Substitutions in a minibinder against Gemmata FlgN

Target, FlgN protein from Gemmata (possibly one domain of it): MPQPLSTITETFLQHLRVEEQFLAEVLAKANDVYAALRAGDMRAANAVTTQLNADAAGLRAASAQRATVAADLARALGLPAQDLKLSLIVETLPDPLRADVAVVRDRLTAATAELTAVQTRNANLLGHLRSFFRDVLADLTADDTPARYGPSGNWLVPSAG

Starting 77-residue minibinder: DDDDVTAEEIDELEEEVKETFEEAVEAAEAGDEEALEKLKKKFIKKMRKFQKKFGKKVIKELQKILDIIEDYYDGNQ

A model of the two together, with the target as the first chain:
Amino acid sequence: MPQPLSTITETFLQHLRVEEQFLAEVLAKANDVYAALRAGDMRAANAVTTQLNADAAGLRAASAQRATVAADLARALGLPAQDLKLSLIVETLPDPLRADVAVVRDRLTAATAELTAVQTRNANLLGHLRSFFRDVLADLTADDTPARYGPSGNWLVPSAG
Amino acid sequence: DDDDVTAEEIDELEEEVKETFEEAVEAAEAGDEEALEKLKKKFIKKMRKFQKKFGKKVIKELQKILDIIEDYYDGNQ
């Protein structure tokens, strides 16, 4: 038997609030990375970056779970599931359900915009720092071949790059 | 054990890297490419002096910085 629209909507709201909590955690840690970089504390920056990446993975998982519930809600609203946007769900929901979801949607939209701005600032700063330290490392090894650092040494290029 | 001697030498390298990093952050945020270039040249001279004393430890320390930056990009792309 299909669930009432209010029950499906409440489940969807619970998932939006979980996503909002992860987003707040990612945002807080993105600001902590910036603070650690400003303080020149590379050990703190490393530790926070590890936690940030874990939280970002949690955010992606929460978003995926919300998308599954959103498909159920879209079906209940008679909406197509392809390219489903939160704004379309809000526009289609009847009051008071629309108002409930719209409040959380507005908070998520604002938090996402803030995270994007913070991540753009961090990426820009780290891009300059990456170029700076890459150039330093290239200069320090300009006379060298890989063999000059011995068989146990790693070469300068980051393994992720 | 004589950890104090080794720790003091490593502290000196870490302090120079920290000071340069802080200056690079300030210059980068200001968009001051000329300051970054001057700082880079000064830092290279200092690191070559440390490289004579510490060898590949200097390269490993600087590589840690790049690894942190790459972890950030990989996790937040």
């Amino acid at each position: 038997m299909p669930q009432p629209l209010s029950t499906i909507t409440e489940t969807f709201l619970q998932h939006l609030r979980v996503e909002e909590q992860f987003l707040a955690e990612v945002l807080a840690k993105a600001n902590d990375v910036y603070a650690a970089l400003r303080a020149g504390d590379m050990r703190a920056a490393n530790a926070v970056t590890t936690q940030l990446n874990a939280d970002a993975a949690g955010l992606r998982a929460a978003s995926a779970q919300r998308a599954t519930v959103a498909a159920d809600l879209a079906r209940a609203l008679g909406l197509p599931a392809q390219d489903l946007k939160l704004s379309l769900i809000v526009e289609t929901l009847p009051d008071p359900l629309r108002a409930d979801v719209a409040v959380v949607r507005d908070r998520l939209t604002a938090a996402t915009a803030e995270l994007t701005a913070v991540q753009t600032r961090n990426a820009n700063l780290l891009g300059h720092l990456r170029s700076f330290f890459r150039d330093v490392l290239a200069d320090l090894t300009a006379d060298d071949t890989p063999a000059r650092y011995g068989p146990s040494g790693n070469w300068l290029v980051p393994s992720a790059g | 054990d004589d950890d104090d001697v080794t720790a003091e030498e490593i502290d000196e390298l870490e302090e120079e890297v920290k000071e340069t990093f802080e200056e690079a952050v300030e210059a980068a945020e200001a968009g001051d490419e000329e300051a970054l270039e001057k700082l880079k040249k000064k830092f290279i001279k200092k690191m070559r002096k440390f490289q004579k004393k510490f060898g590949k430890k200097v390269i490993k320390e600087l590589q840690k910085i790049l690894d942190i930056i790459e972890d950030y990009y990989d996790g937040n792309q």

The site was largely helical, spanning target residues V33 to N53 and Q119 to T141. It combined nonpolar side chains, including M42, L126, L129, F132 and F133, with charged ones such as R38, R134 and D139. All structures and binding outcomes here are computed predictions, with no measurements behind them. Substituted positions are always the binder's, and named residues are the target's unless assigned to the binder. The starting design served as the current lead until displaced.

1. The mutant with D to Q at position 71 and D to H at position 74 was predicted to bind much as the current lead did. On helix 3, position 71 went from grazing target T49 and N53 to resting on T49 and hydrogen bonding to T50. Position 74 made no lasting contact with either side chain. Neither substitution was kept.

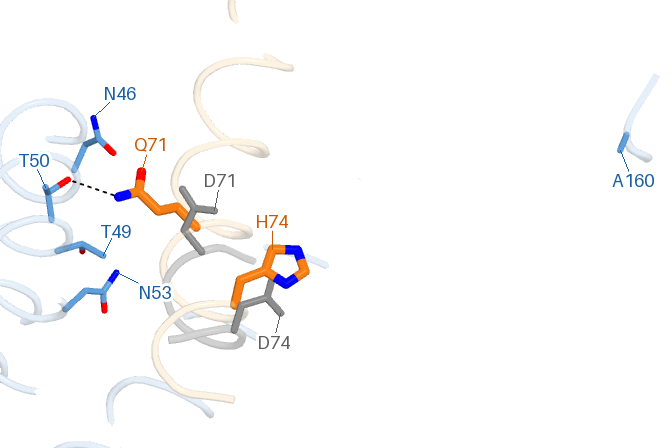
D to Q at position 71 and D to H at position 74 near target T49, T50 and N53, with old side chains gray, new ones orange and target residues blue. Throughout, dashed lines are the polar contacts of just the one model drawn; the text follows the consensus of the predictions, so the two can differ.

2. I'd call N to F at position 76 neutral for predicted binding. Near the end of helix 3, the asparagine had touched target L52 and hydrogen bonded to N53, whereas the ring lay against Q119. The trade brought no evident advantage and was dropped.

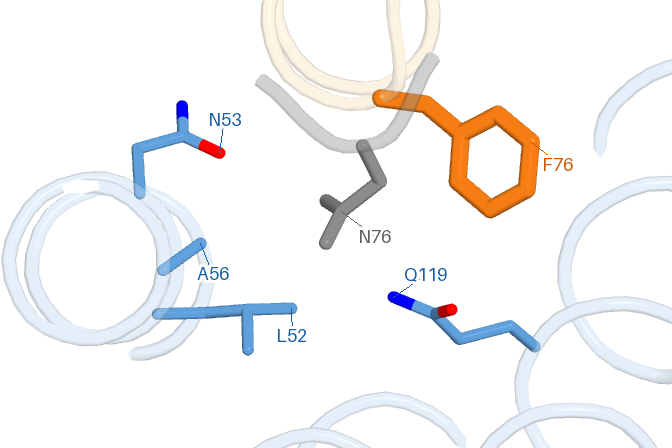
N to F at position 76, with target L52, N53 and Q119.

3. The model suggested that V to D at position 25 with I to F at position 69 severely hindered recognition. On helix 1, aspartate exchanged packing against target R38, L125 and L129 for a hydrogen bond to Y34 and a salt bridge to R38. On helix 3, phenylalanine kept the isoleucine's partners and added L37 and F133. A charge beside leucines or a crowded ring could have been responsible; both were discarded.

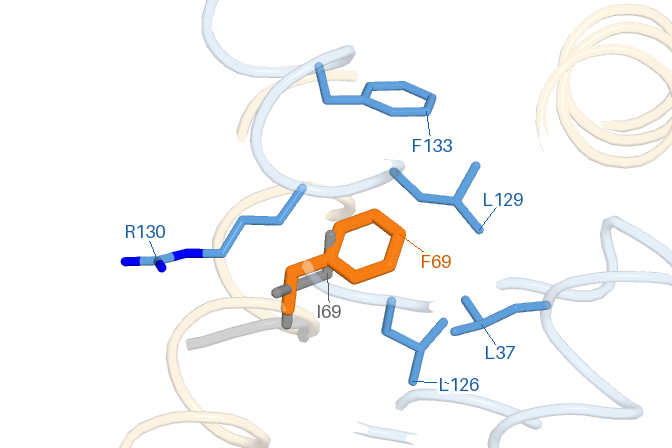
I to F at position 69, with target L37, L126, L129, R130 and F133.

4. The variant with Y to L at position 72 was expected to bind more tightly and became the current lead. The helix 3 tyrosine had contacted target V33, T49, N122 and L126, with hydrogen bonds to Q119 and N122. Leucine gave up those bonds and settled against A45, T49 and L126, while binder I69 shifted from L126 to F133. A smaller nonpolar side chain probably fitted better between the target helices.

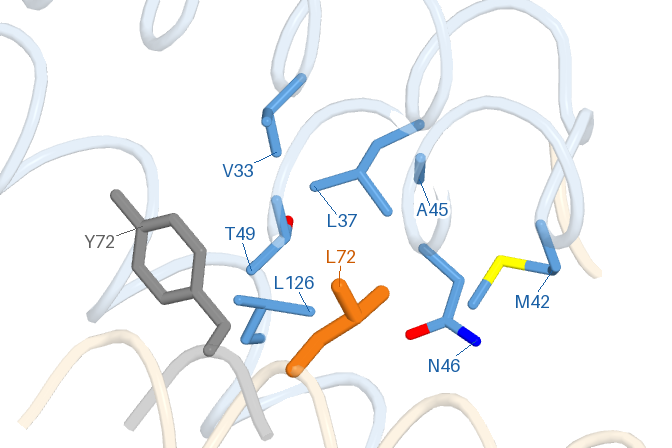
Y to L at position 72, with target V33, A45, T49 and L126.

5. Predicted effect on affinity of N to F at position 76, now alongside the leucine: essentially none. The asparagine had rested on target L126; phenylalanine also reached V33, L52, Q119, N122 and A123. The contacts did not explain why this broader packing gained nothing, and the asparagine stayed.

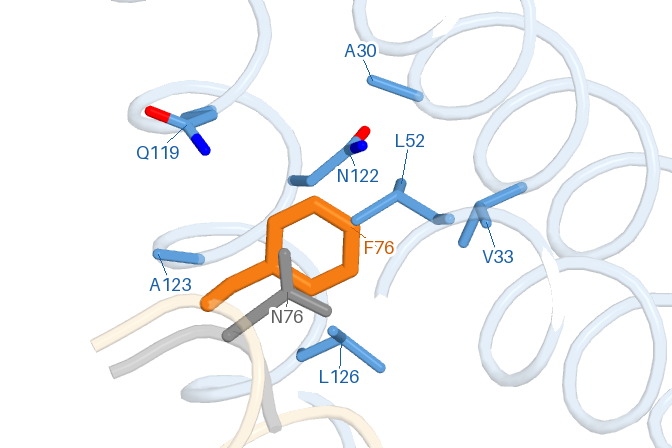
N to F at position 76, with target V33, L52, Q119, N122, A123 and L126.

6. The mutant with E to K at position 29 and L to Y at position 72 was predicted to bind less avidly than the current lead. On helix 1, glutamate had hydrogen bonded to target Y34 and paired with R38; lysine put a like charge beside that arginine. Tyrosine regained V33 and N122 but lost A45. Repulsion and the reversal of the earlier gain may both have contributed, and neither substitution was retained.

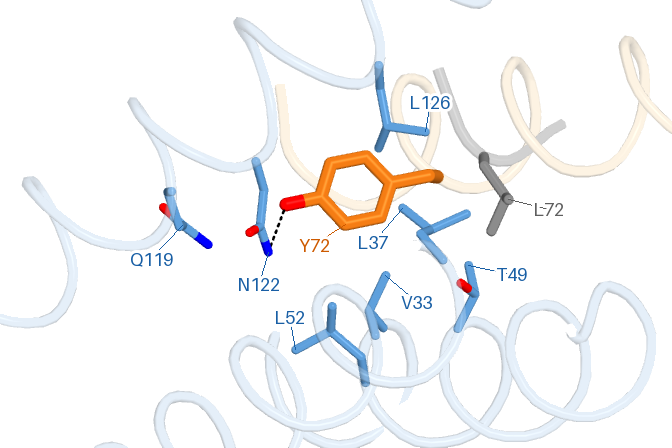
L to Y at position 72, with target V33, T49, N122 and L126.

7. I'd rate A to W at position 24 plus Y to W at position 73 as neutral for modelled binding. The first tryptophan covered target L125, H128, L129 and F132, where alanine had hardly reached. The second kept the tyrosine's partners, L126, G127 and R130. Binder T20 and L39 came off F132, perhaps offsetting the added packing. The current lead stood.

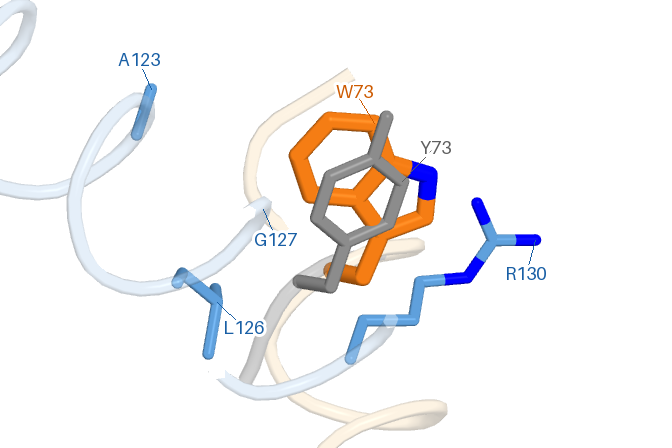
Y to W at position 73, with target L126, G127 and R130.

8. The model suggested that F to K at position 21 with L to K at position 72 greatly impaired recognition. The helix 1 phenylalanine had nestled among target L37, G40, M42, L129 and F133; lysine lost both leucines but hydrogen bonded to the G40 backbone. The other lysine kept the leucine's partners, reached N46 and hydrogen bonded to T49. These bonds probably could not repay placing charges in largely nonpolar surroundings, though the blame could not be divided. Both were rejected.

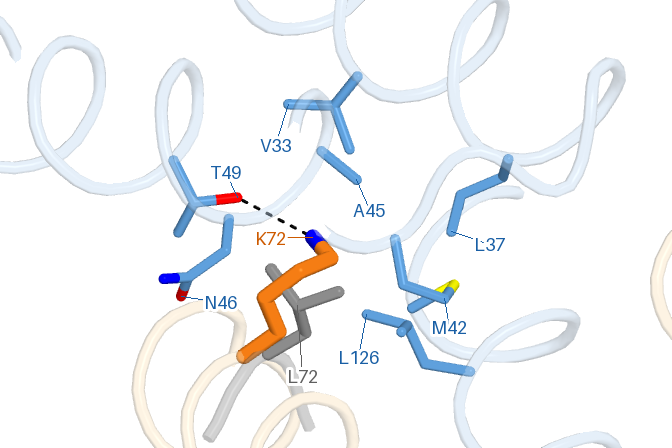
L to K at position 72, with target A45, N46, T49 and L126.

9. The variant with L to R at position 36 was expected to bind about as well as the current lead. On helix 2, leucine had only brushed target H128 and F132. Arginine lay on F132, hydrogen bonded to S131 and formed a salt bridge with D135. Competition from water may have limited the value of these polar contacts, and the leucine remained.

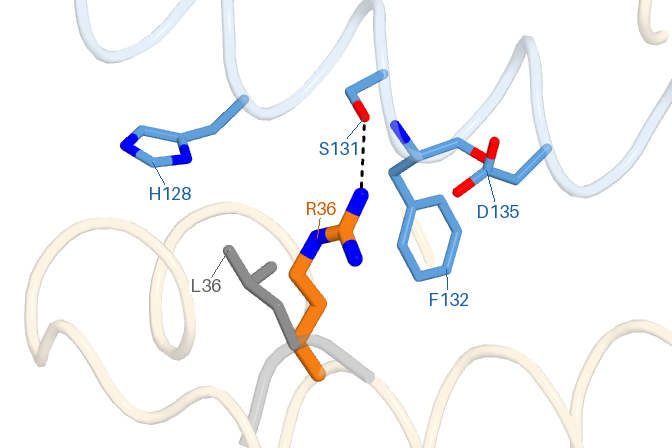
L to R at position 36, with target H128, S131, F132 and D135.

10. Predicted effect on affinity of L to Y at position 72 with G to F at position 75: detrimental. Tyrosine again exchanged target A45 for V33, and binder N76 left L126. Phenylalanine touched N53, where glycine had made no stable contact. The loss fitted a preference for leucine at 72, although the phenylalanine's share was unknown. Neither was adopted.

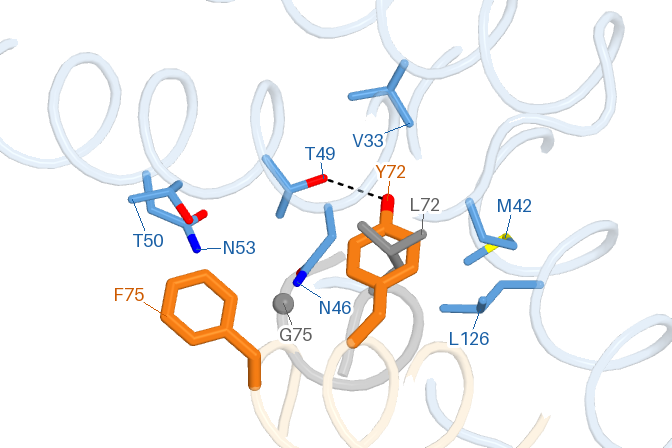
L to Y at position 72 and G to F at position 75, with target V33, T49, N53 and L126.

11. The mutant with E to S at position 29 and I to N at position 68 was predicted to bind more avidly and became the current lead. Serine surrendered the hydrogen bond to target Y34 and the salt bridge to R38, merely resting against the arginine. On helix 3, asparagine kept the isoleucine's contact with M42 and turned packing on N46 into a hydrogen bond. Binder N76 also gained a hydrogen bond to T49. Better polar matching there may have helped, but neither substitution was tested alone.

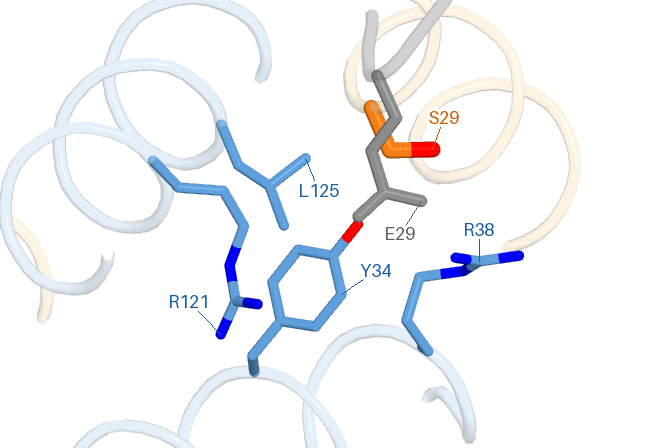
E to S at position 29, with target Y34 and R38.

12. I'd call K to Q at position 18 neutral for predicted binding. The helix 1 lysine had no persistent partner in the current lead, while glutamine hydrogen bonded to the backbone of target G40. This bond to a loop apparently added little, and it was not carried forward.

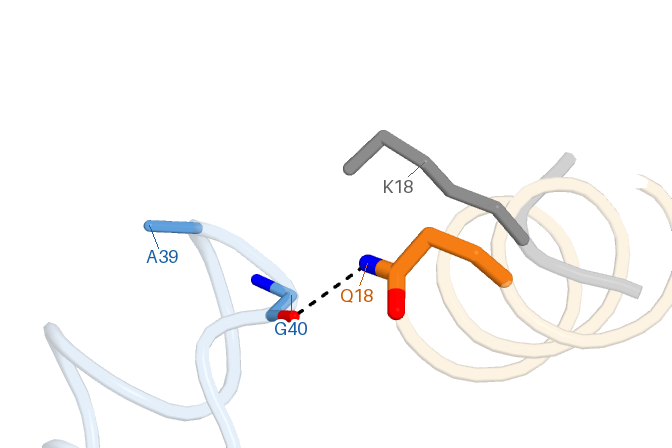
K to Q at position 18, with target A39 and G40.

13. The model suggested that F to M at position 21 with R to K at position 48 hindered recognition. Methionine held target L129 and F133 but lost G40 and M42. On helix 2, lysine preserved the salt bridge to D139 and added contact with L140. Losing the ring seemed the likelier cause, although it was not isolated. Both were set aside.

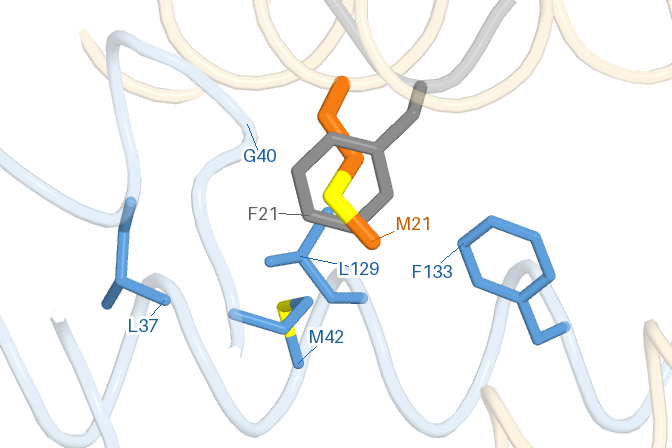
F to M at position 21, with target G40, M42, L129 and F133.

14. The variant with E to I at position 22 and Q to W at position 51 was expected to bind about as tightly as the current lead. Isoleucine lay against target A39 and G40, where glutamate had only skimmed A39. Tryptophan, like glutamine, scarcely reached L140. These helix 1 and helix 2 positions seemed peripheral and were left as they were.

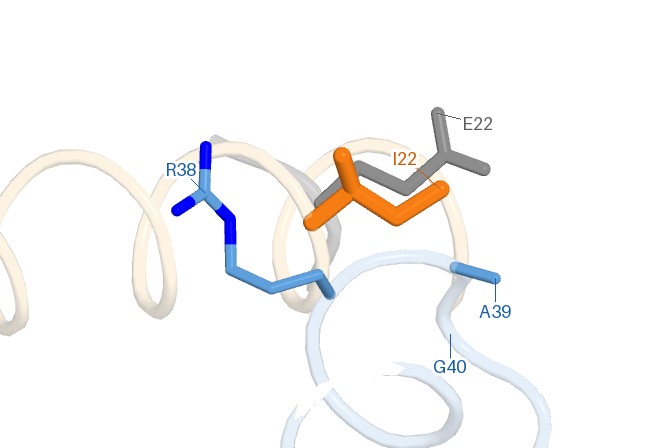
E to I at position 22, with target R38, A39 and G40.

15. Predicted effect on affinity of L to V at position 36 with F to Y at position 43: detrimental. Valine lost the leucine's contact with target H128 and only grazed F132. Also on helix 2, tyrosine kept F132 and V136 and added F133, but brought a hydroxyl to a nonpolar patch. Either the shorter reach or the added polarity might explain the loss; neither substitution was kept.

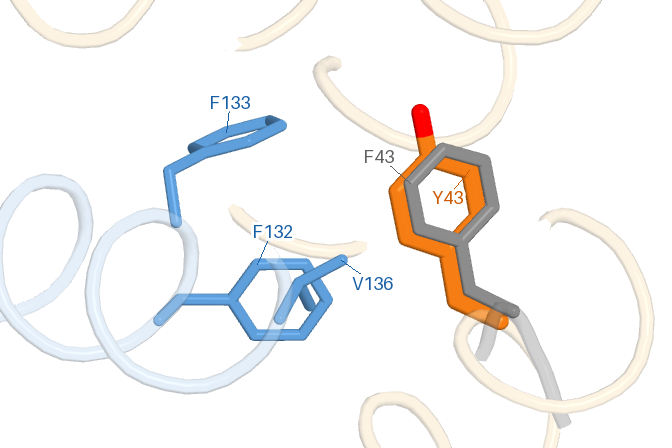
F to Y at position 43, with target F132, F133 and V136.

16. The mutant with I to L at position 59 and E to D at position 70 was predicted to bind much like the current lead, which stayed. On helix 3, leucine retained target L140 but lost L137 and T141. The shorter aspartate still touched R130 but lost the salt bridge to R134. Those contacts appeared dispensable.

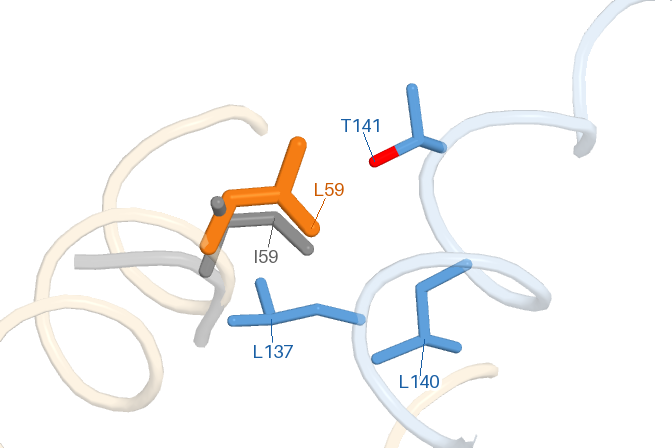
I to L at position 59, with target L137, L140 and T141.

The best design was mutant 11, carrying E to S at position 29, I to N at position 68 and Y to L at position 72. It had a confidently modelled interface and was predicted to bind far better than the starting design.

Final sequence: DDDDVTAEEIDELEEEVKETFEEAVEAASAGDEEALEKLKKKFIKKMRKFQKKFGKKVIKELQKILDNIEDLYDGNQ

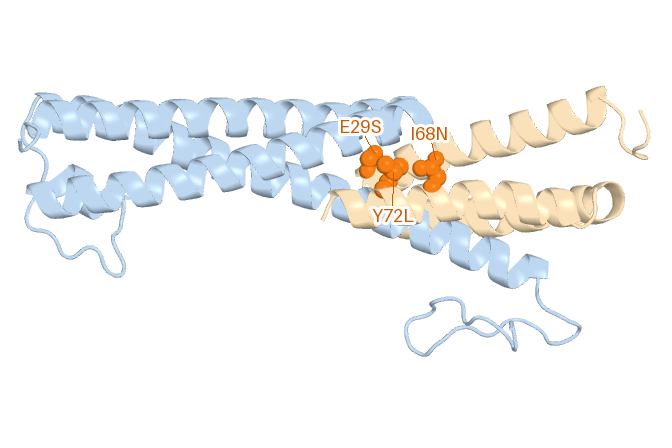
The final complex, with the target pale blue, the binder pale orange and side chains that differ from the start as orange spheres.

For this target, the predictions favored a nonpolar core: binder F21, V25, F43 and I69 covering target M42, L125, L129, F132, F133 and V136, with binder L62 and L66 on F133 and L137. The clearest preference was for leucine over tyrosine at position 72, facing target A45, T49 and L126. Serine at 29 beside target R38 and asparagine at 68 bonded to target N46 were favored as a pair.

The predictions argued against charge at positions 21, 25 and 72, lysine at 29, methionine at 21, and the pairing of valine at 36 with tyrosine at 43, though all that evidence came from double mutants. Large rings at 24 and 76, and extra polar contacts at 18, 36 and 71, brought no clear predicted gain.